Nanobody variants against the Rhotekin-2 PH domain

The surface covered by this nanobody lay on the PH domain of Xenopus laevis Rhotekin-2, and took in one face of a helix, an arginine-bearing strand beside it and the adjoining loops. All structures and binding effects described here came from computation, and none was measured.

Target sequence: DEAMMGFLNQQEMVGGLRSYTKFYCVLKGGNLLCYYTPEEINAKVEPALTVPINKETRIRAVGKDSKSRASSFSVINVVSGEAVTKVFSADCKEELQKWMEAFWQHFY

Starting nanobody: QLQLVESGGGLVQAGGSLRLSCTASGSFADAGWFRQGPGKEREFVAYISWSGDITYYADSVKGRFTISRDNAKNTLYLQMNSLKSEDTAVYYCAALDSSSPGSPVWGKGTRVTVSS

Predicted complex (target, then binder):
């Protein structure tokens, strides 16, 4: 398959401060599978983070007026009636573009 | 319920230009254009963020097509220049409904035919 993969930084708020965790992520089987290193994939280690990506998932680029890093996007899923938002940033605009195209082309 | 209606399709000679419009029944968030050629799967063409400041294009249309939006008119545009026969397709707009989660709402499509 034409799986998209690459490094992404997941943004979280910890105690009111932004915290970023770098993952190597693979878009596969209706999920964004996030690993600490690319080597974990070959070693068949379970992903550190698994984010559903399906027709019900809302994926948006995060605009300039956001306090997020440049080249960010949000993934919004509804879990038990509540919206759950995760925010990721790519290393550059070009990588963000590849991710946004992969999401919109393959899941929409 | 958000509804989208495409217009502007038609027959055009190779090398020519067309502008497609997608008029929405209300405001919408991120949006895009897709197309489906004869006997082919639907493919991504272009994406635009709600504010309009972030755009992406499929490699096959970069430099020739421009996506834009007018939020005051709830309208999405696709300017298509330097058209080629392989651009022949039904073009669909898709937009995220601002008020609900889930996949984009889709229009019914407008046909573009590029003749040599």
């Amino acid at each position: 398959d034409e799986a998209m993969m690459g490094f992404l930084n997941q943004q979280e708020m910890v105690g009111g401060l932004r915290s970023y965790t770098k993952f190597y992520c693979v878009l596969k089987g209706g999920n964004l599978l996030c690993y600490y290193t690319p080597e974990e994939i070959n070693a068949k280690v379970e992903p550190a983070l698994t984010v559903p990506i399906n027709k019900e998932t809302r994926i948006r680029a995060v605009g300039k007026d956001s306090k997020s890093r440049a080249s960010s996007f949000s993934v919004i899923n509804v879990v038990s009636g509540e919206a759950v938002t995760k925010v990721f940033s790519a290393d550059c605009k070009e990588e963000l573009q590849k991710w946004m195209e992969a999401f919109w082309q393959h899941f929409y | 319920q958000l509804q989208l209606v495409e217009s502007g399709g038609g027959l055009v000679q190779a090398g020519g230009s067309l502008r497609l419009s997608c008029t929405a029944s209300g405001s919408f968030a991120d949006a895009g254009w897709f197309r489906q050629g004869p006997g082919k799967e639907r493919e991504f063409v272009a994406y635009i963020s709600w504010s309009g400041d972030i755009t992406y294009y499929a490699d096959s249309v970069k430099g020739r097509f421009t996506i834009s939006r007018d939020n005051a008119k709830n309208t999405l545009y696709l300017q298509m220049n330097s058209l080629k026969s392989e651009d022949t397709a039904v073009y669909y707009c898709a937009a995220l409904d601002s008020s609900s989660p889930g996949s984009p709402v889709w229009g019914k499509g407008t046909r573009v035919t590029v003749s040599s």

Residues are numbered sequentially along each chain, not by an antibody scheme. Every mutation was in the binder, and each mutant was compared with its parent, the best design up to that point.

The first mutant combined Tyr47Val and Ser103Lys. Binder Tyr47 had hydrogen-bonded to the backbone of target Ala61 and rested against Ala61, Met100 and Trp104. Binder Ser103 had touched target Lys55 and Tyr108, pairing backbones with Lys55. The predicted loss was large, and no reliable binding pose emerged. Either mutation could have been responsible.

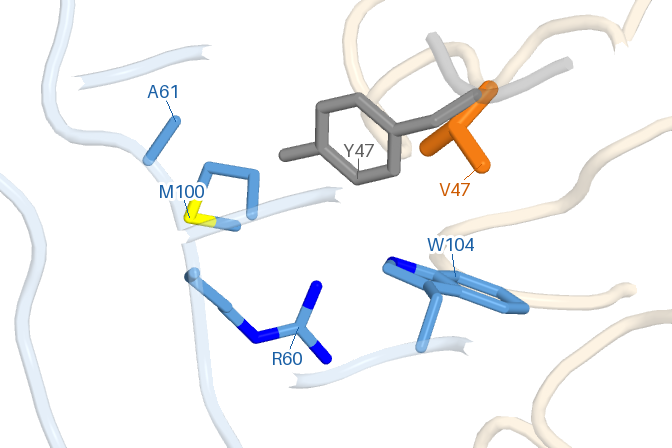
Tyr47Val, with the old side chain in gray, the new one in orange and target Arg60, Ala61, Met100 and Trp104 in blue. In every panel, a dashed line is a polar contact in that particular model; the text counts only contacts that most of the models share.

Ser103Asp changed only that serine beside target Lys55 and Tyr108. It came out far behind in the prediction, and the complex could not be modelled with confidence. A larger, charged side chain may have been hard to fit where the backbones met, even near a lysine.

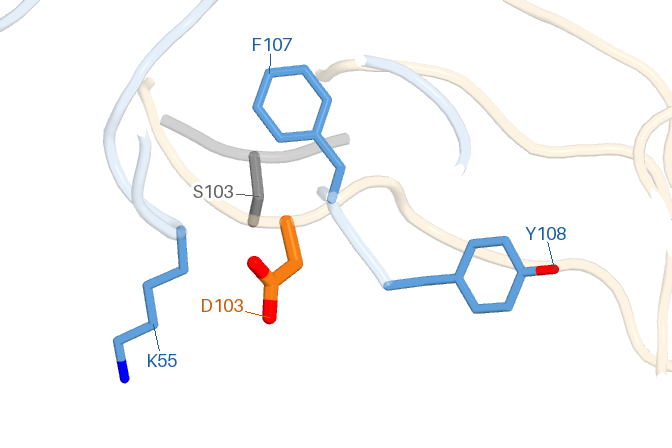
Ser103Asp beside target Lys55, Phe107 and Tyr108.

Asp97Leu was paired with Pro104Thr. Binder Asp97 had made a backbone hydrogen bond to target Arg58, while the proline had lain against target Trp104 and Tyr108. This mutant underperformed badly in silico. Without a trustworthy pose, the cause stayed unresolved.

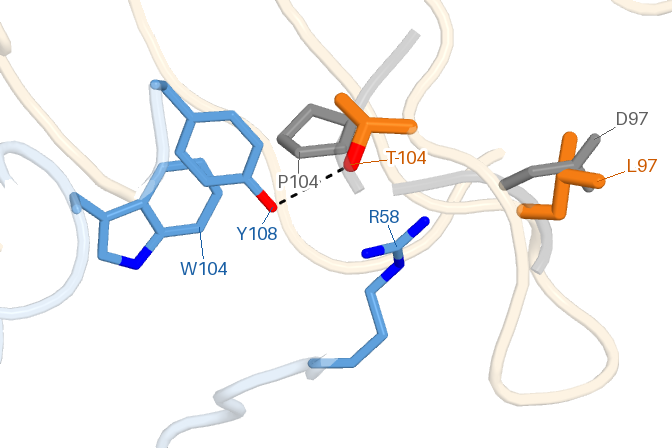
Pro104Thr and Asp97Leu with target Arg58, Trp104 and Tyr108.

Pro104Ile replaced the same proline, next to those two aromatic rings, with a branched hydrophobic residue. The modelled interaction got weaker and the placement became uncertain. Proline's rigidity may have helped to shape the binder loop.

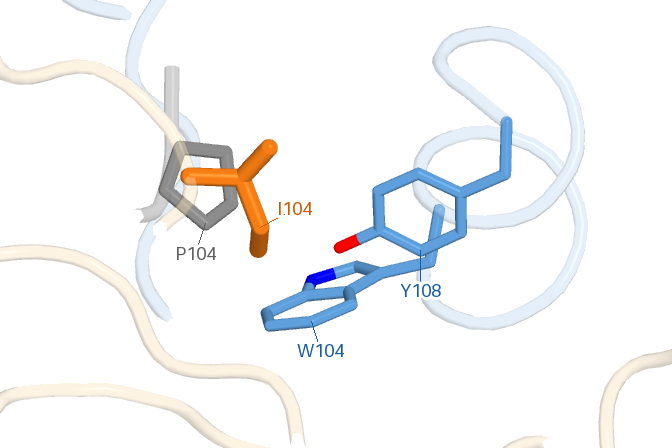
Pro104Ile near target Trp104 and Tyr108.

Tyr47Phe removed the hydroxyl from the tyrosine that bonded to the target Ala61 backbone. A predicted loss followed. There was no dependable pose to inspect, but since the ring remained, the missing hydrogen bond was the likely cause.

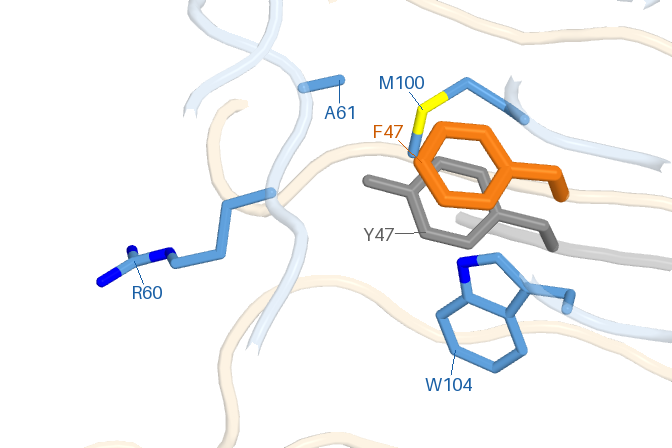
Tyr47Phe among target Arg60, Ala61, Met100 and Trp104.

Gly32Glu and Ser100Met came together. The glycine had only grazed target Trp104, and the serine had made a backbone hydrogen bond to target Arg58. The pair came out behind in the prediction, with no settled pose. Glutamate might have crowded the aromatic patch, though its effect could not be separated from the methionine's.

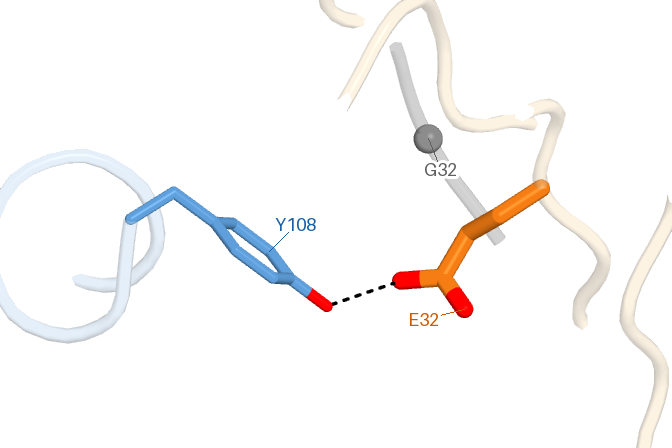
Gly32Glu with target Tyr108.

The next mutant carried Asp30Thr and Ile54Leu. Binder Asp30 had formed a salt bridge with target Arg60, touched Trp104 and hydrogen-bonded to the backbone of Ala61. Binder Ile54 had leaned on that same alanine. The modelled interaction got much weaker, and no clear binding mode remained. Loss of the charge facing Arg60 was a plausible contributor.

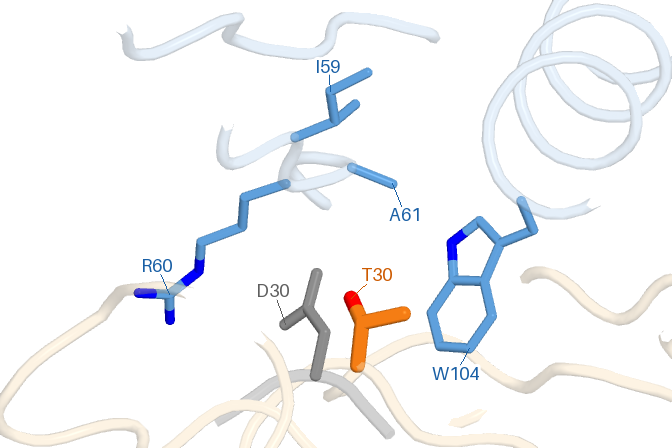
Asp30Thr beside target Ile59, Arg60, Ala61 and Trp104.

Trp50Asp and Asp97Gln were also made on the starting design, where the tryptophan had scarcely reached target Arg60 and the aspartate had its backbone bond to target Arg58. This mutant came out ahead in the prediction and became the parent. Binder Asp50 formed a salt bridge with Arg60, and binder Gln97 kept the backbone bond. Elsewhere, binder Tyr56 met target Lys93, and binder Lys62 hydrogen-bonded to target Gln97. The added charge pairing was an appealing explanation, but neither mutation was tested alone.

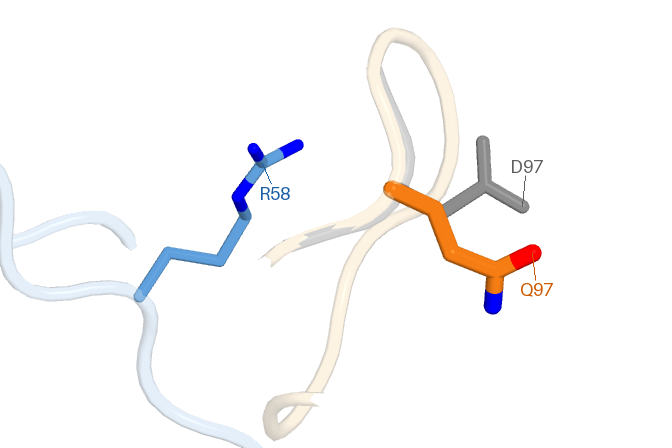
Asp97Gln next to target Arg58.

On this parent, Asp30Ala trimmed away the carboxylate that paired with target Arg60 next to Trp104. The result was a large predicted loss, without a credible pose. Binder Asp50 apparently could not stand in for Asp30, although both had engaged the same arginine.

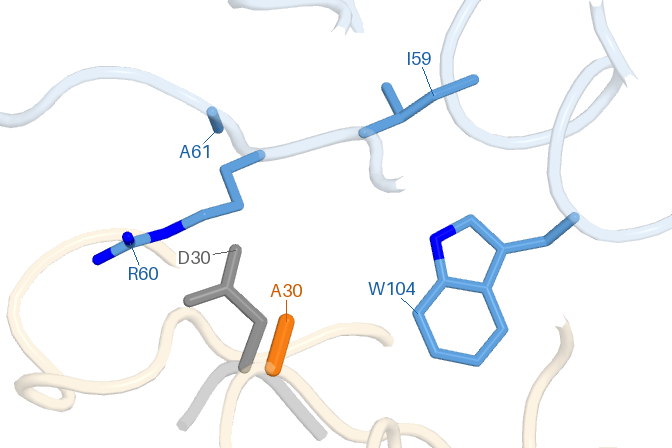
Asp30Ala with target Ile59, Arg60, Ala61 and Trp104.

Ala29Leu enlarged a residue that had only brushed target Arg58 and Arg60. It outperformed the parent in silico and was carried forward. The leucine packed against Arg60 and binder Gly102 gained a backbone hydrogen bond to Arg58, while binder Pro104 lost its contact with target Trp104. Arginine has a sizeable hydrocarbon stem, which leucine probably covered better than alanine could.

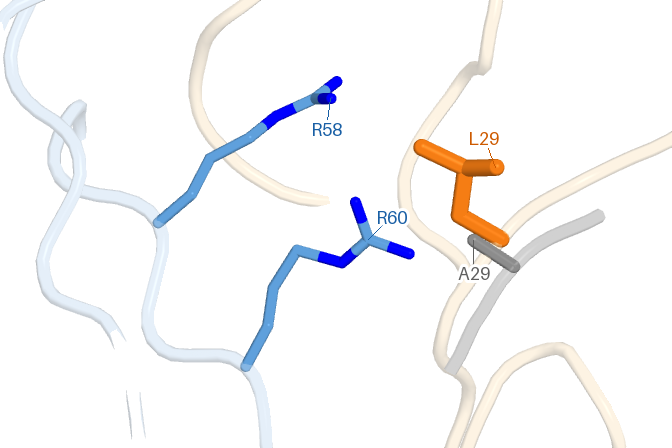
Ala29Leu alongside target Arg58 and Arg60.

Leu96Lys was combined with Ser103Thr. Binder Leu96 had sat against target Arg58, Arg60 and Trp104, and the serine by now made only glancing contact with target Lys55, Glu56 and Tyr108. The modelled interaction got weaker. Of these contacts, the lysine kept only Trp104 and the threonine only a light touch on Lys55. Binder Asp30 lost its salt bridge to target Arg60, binder Leu29 shifted to target Arg58, and binder Asp50 gained a salt bridge there. A positive charge between the arginines may have driven this rearrangement, although the threonine could have shared the blame.

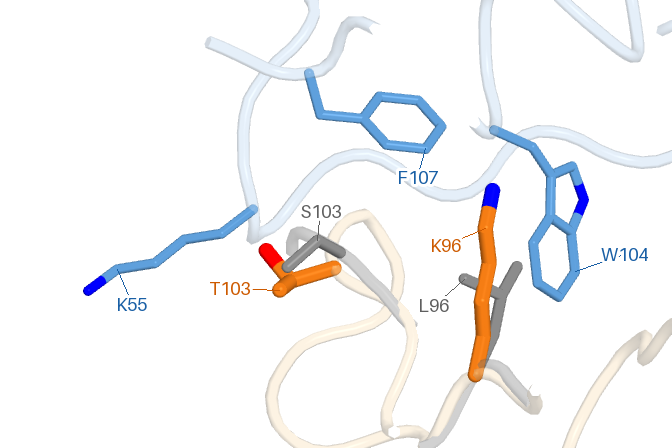
Leu96Lys and Ser103Thr near target Lys55, Trp104 and Phe107, with the old binder laid onto the new pose.

Ser103Gly removed the side chain from the residue that skimmed target Lys55, Glu56 and Tyr108. The predicted gain was large, and this mutant became the parent. Gly103 made a backbone-to-backbone hydrogen bond with target Glu56, while binder Leu96 no longer rested on target Trp104. Glycine's small size and flexibility probably let the main chains meet at a favorable angle, which would also fit the poor showing of mutants with larger residues here.

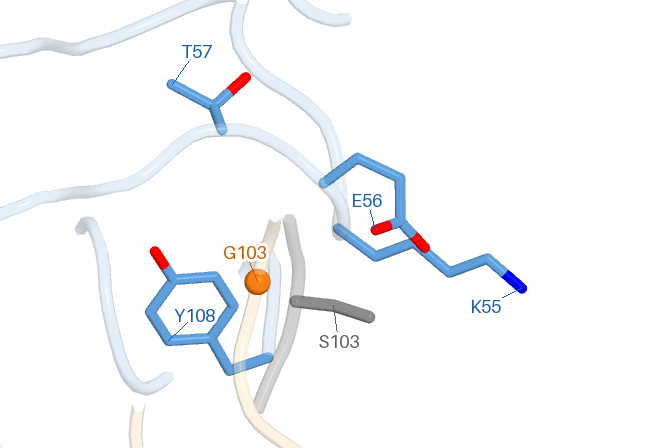
Ser103Gly beside target Lys55, Glu56, Thr57 and Tyr108.

Tyr56Leu and Pro104Ile followed. The tyrosine had covered Leu96, Gln97 and Met100 on the target helix, and the proline had touched target Tyr108. The mutant came out behind in the prediction. The new leucine failed to reach target Leu96, and the isoleucine contacted both Trp104 and Tyr108. Among other shifts, binder Gly103 lost its bond to target Glu56. Reduced helix coverage and an altered loop could both have mattered, the latter in keeping with the earlier result for Pro104Ile alone.

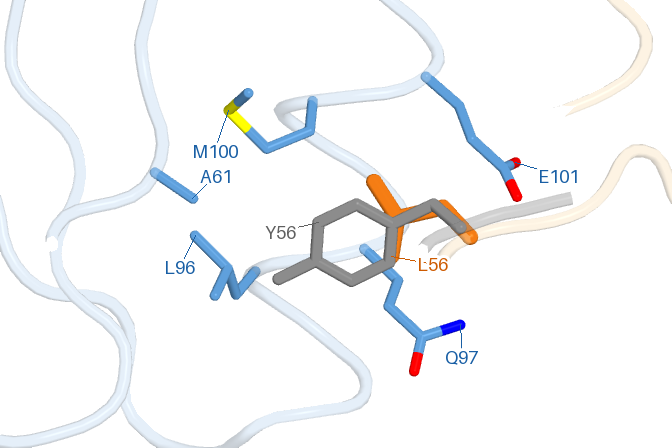
Tyr56Leu with target Ala61, Leu96, Gln97, Met100 and Glu101.

Tyr47Lys and Ile54Val altered two residues resting on target Ala61. The tyrosine had also bonded to its backbone and touched target Met100 and Trp104. In silico, the mutant underperformed by a wide margin. Valine still met Ala61, but lysine retained only Trp104, and new backbone hydrogen bonds elsewhere did not compensate. The lost tyrosine contacts seemed the likelier cause.

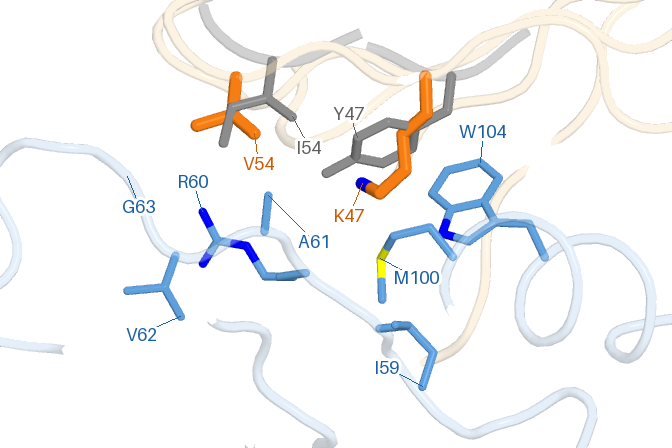
Tyr47Lys and Ile54Val near target Ile59 through Gly63, Met100 and Trp104.

Asp30Thr and Tyr47Trp replaced the aspartate paired with target Arg60 and the tyrosine bonded to target Ala61. Together they gave a predicted loss. Thr30 touched target Trp104 and bonded to the Ala61 backbone, but could form no salt bridge. Trp47 lay against target Ala61, Gln97 and Met100 without the tyrosine's hydrogen bond. Binder Ser49 and Asp50 gained contacts on the strand, whereas binder Ile54 and Tyr56 lost packing, perhaps displaced by the bulkier ring.

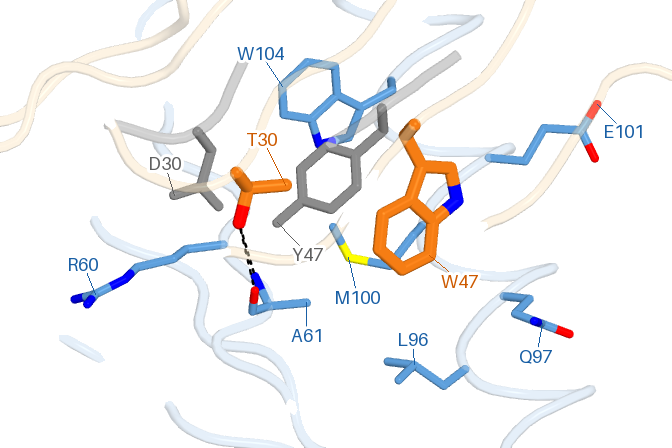
Tyr47Trp and Asp30Thr among target Arg60, Ala61, Gln97, Met100 and Trp104.

Gly103Pro changed the residue whose backbone paired with target Glu56. The modelled interaction got weaker. Proline packed against target Lys55, Glu56 and Tyr108, but the hydrogen bond disappeared, and binder Tyr47 and Ile54 lost their packing against target Ala61. With a constrained backbone and no amide hydrogen, proline probably could not reproduce the glycine's pairing.

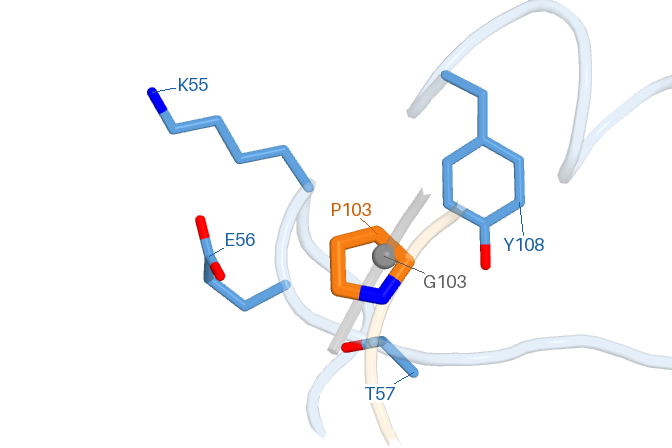
Gly103Pro next to target Lys55, Glu56, Thr57 and Tyr108.

The best design overall carried Ala29Leu, Trp50Asp, Asp97Gln and Ser103Gly. It came out far ahead of the start in the prediction, with a confidently modelled interface.

Final nanobody: QLQLVESGGGLVQAGGSLRLSCTASGSFLDAGWFRQGPGKEREFVAYISDSGDITYYADSVKGRFTISRDNAKNTLYLQMNSLKSEDTAVYYCAALQSSSPGGPVWGKGTRVTVSS

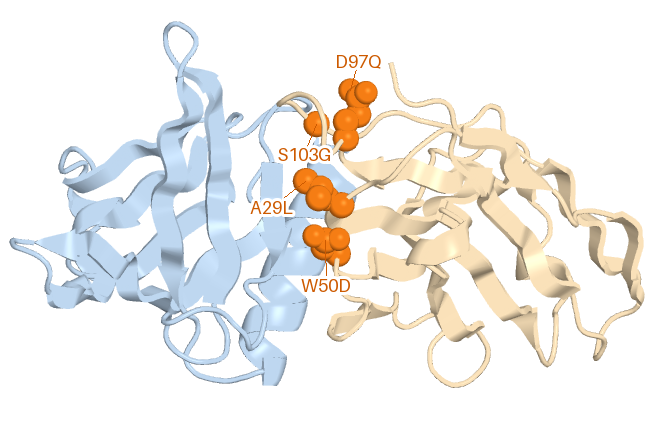
The whole final complex, with the target in pale blue, the binder in pale orange and the side chains that differ from the start as orange spheres.

Taken together, the predictions favored surrounding target Arg60 with both acidic and aliphatic side chains. Binder Asp30 and Asp50 supplied the salt bridges, with the clearest evidence for Asp30, while binder Leu29 and Leu96 supplied packing. Between strand and helix, tyrosine was preferred at binder position 47, offering a ring for target Met100 and Trp104 and a hydroxyl for the Ala61 backbone. Binder Phe34, Phe44, Tyr56 and Trp106 laid aromatic rings along the target helix and Tyr108, though none was tested alone.

The binder's long loop worked largely through backbone hydrogen bonds, from positions 97, 100 and 102 to target Arg58 and from 103 to target Glu56. It fared best in the models with glycine at 103 and proline at 104. The predictions argued against removing the charge at binder position 30, replacing Tyr47 even with another aromatic residue, placing a side chain at 103 and, less certainly, putting a positive charge at 96 beside the target's arginines.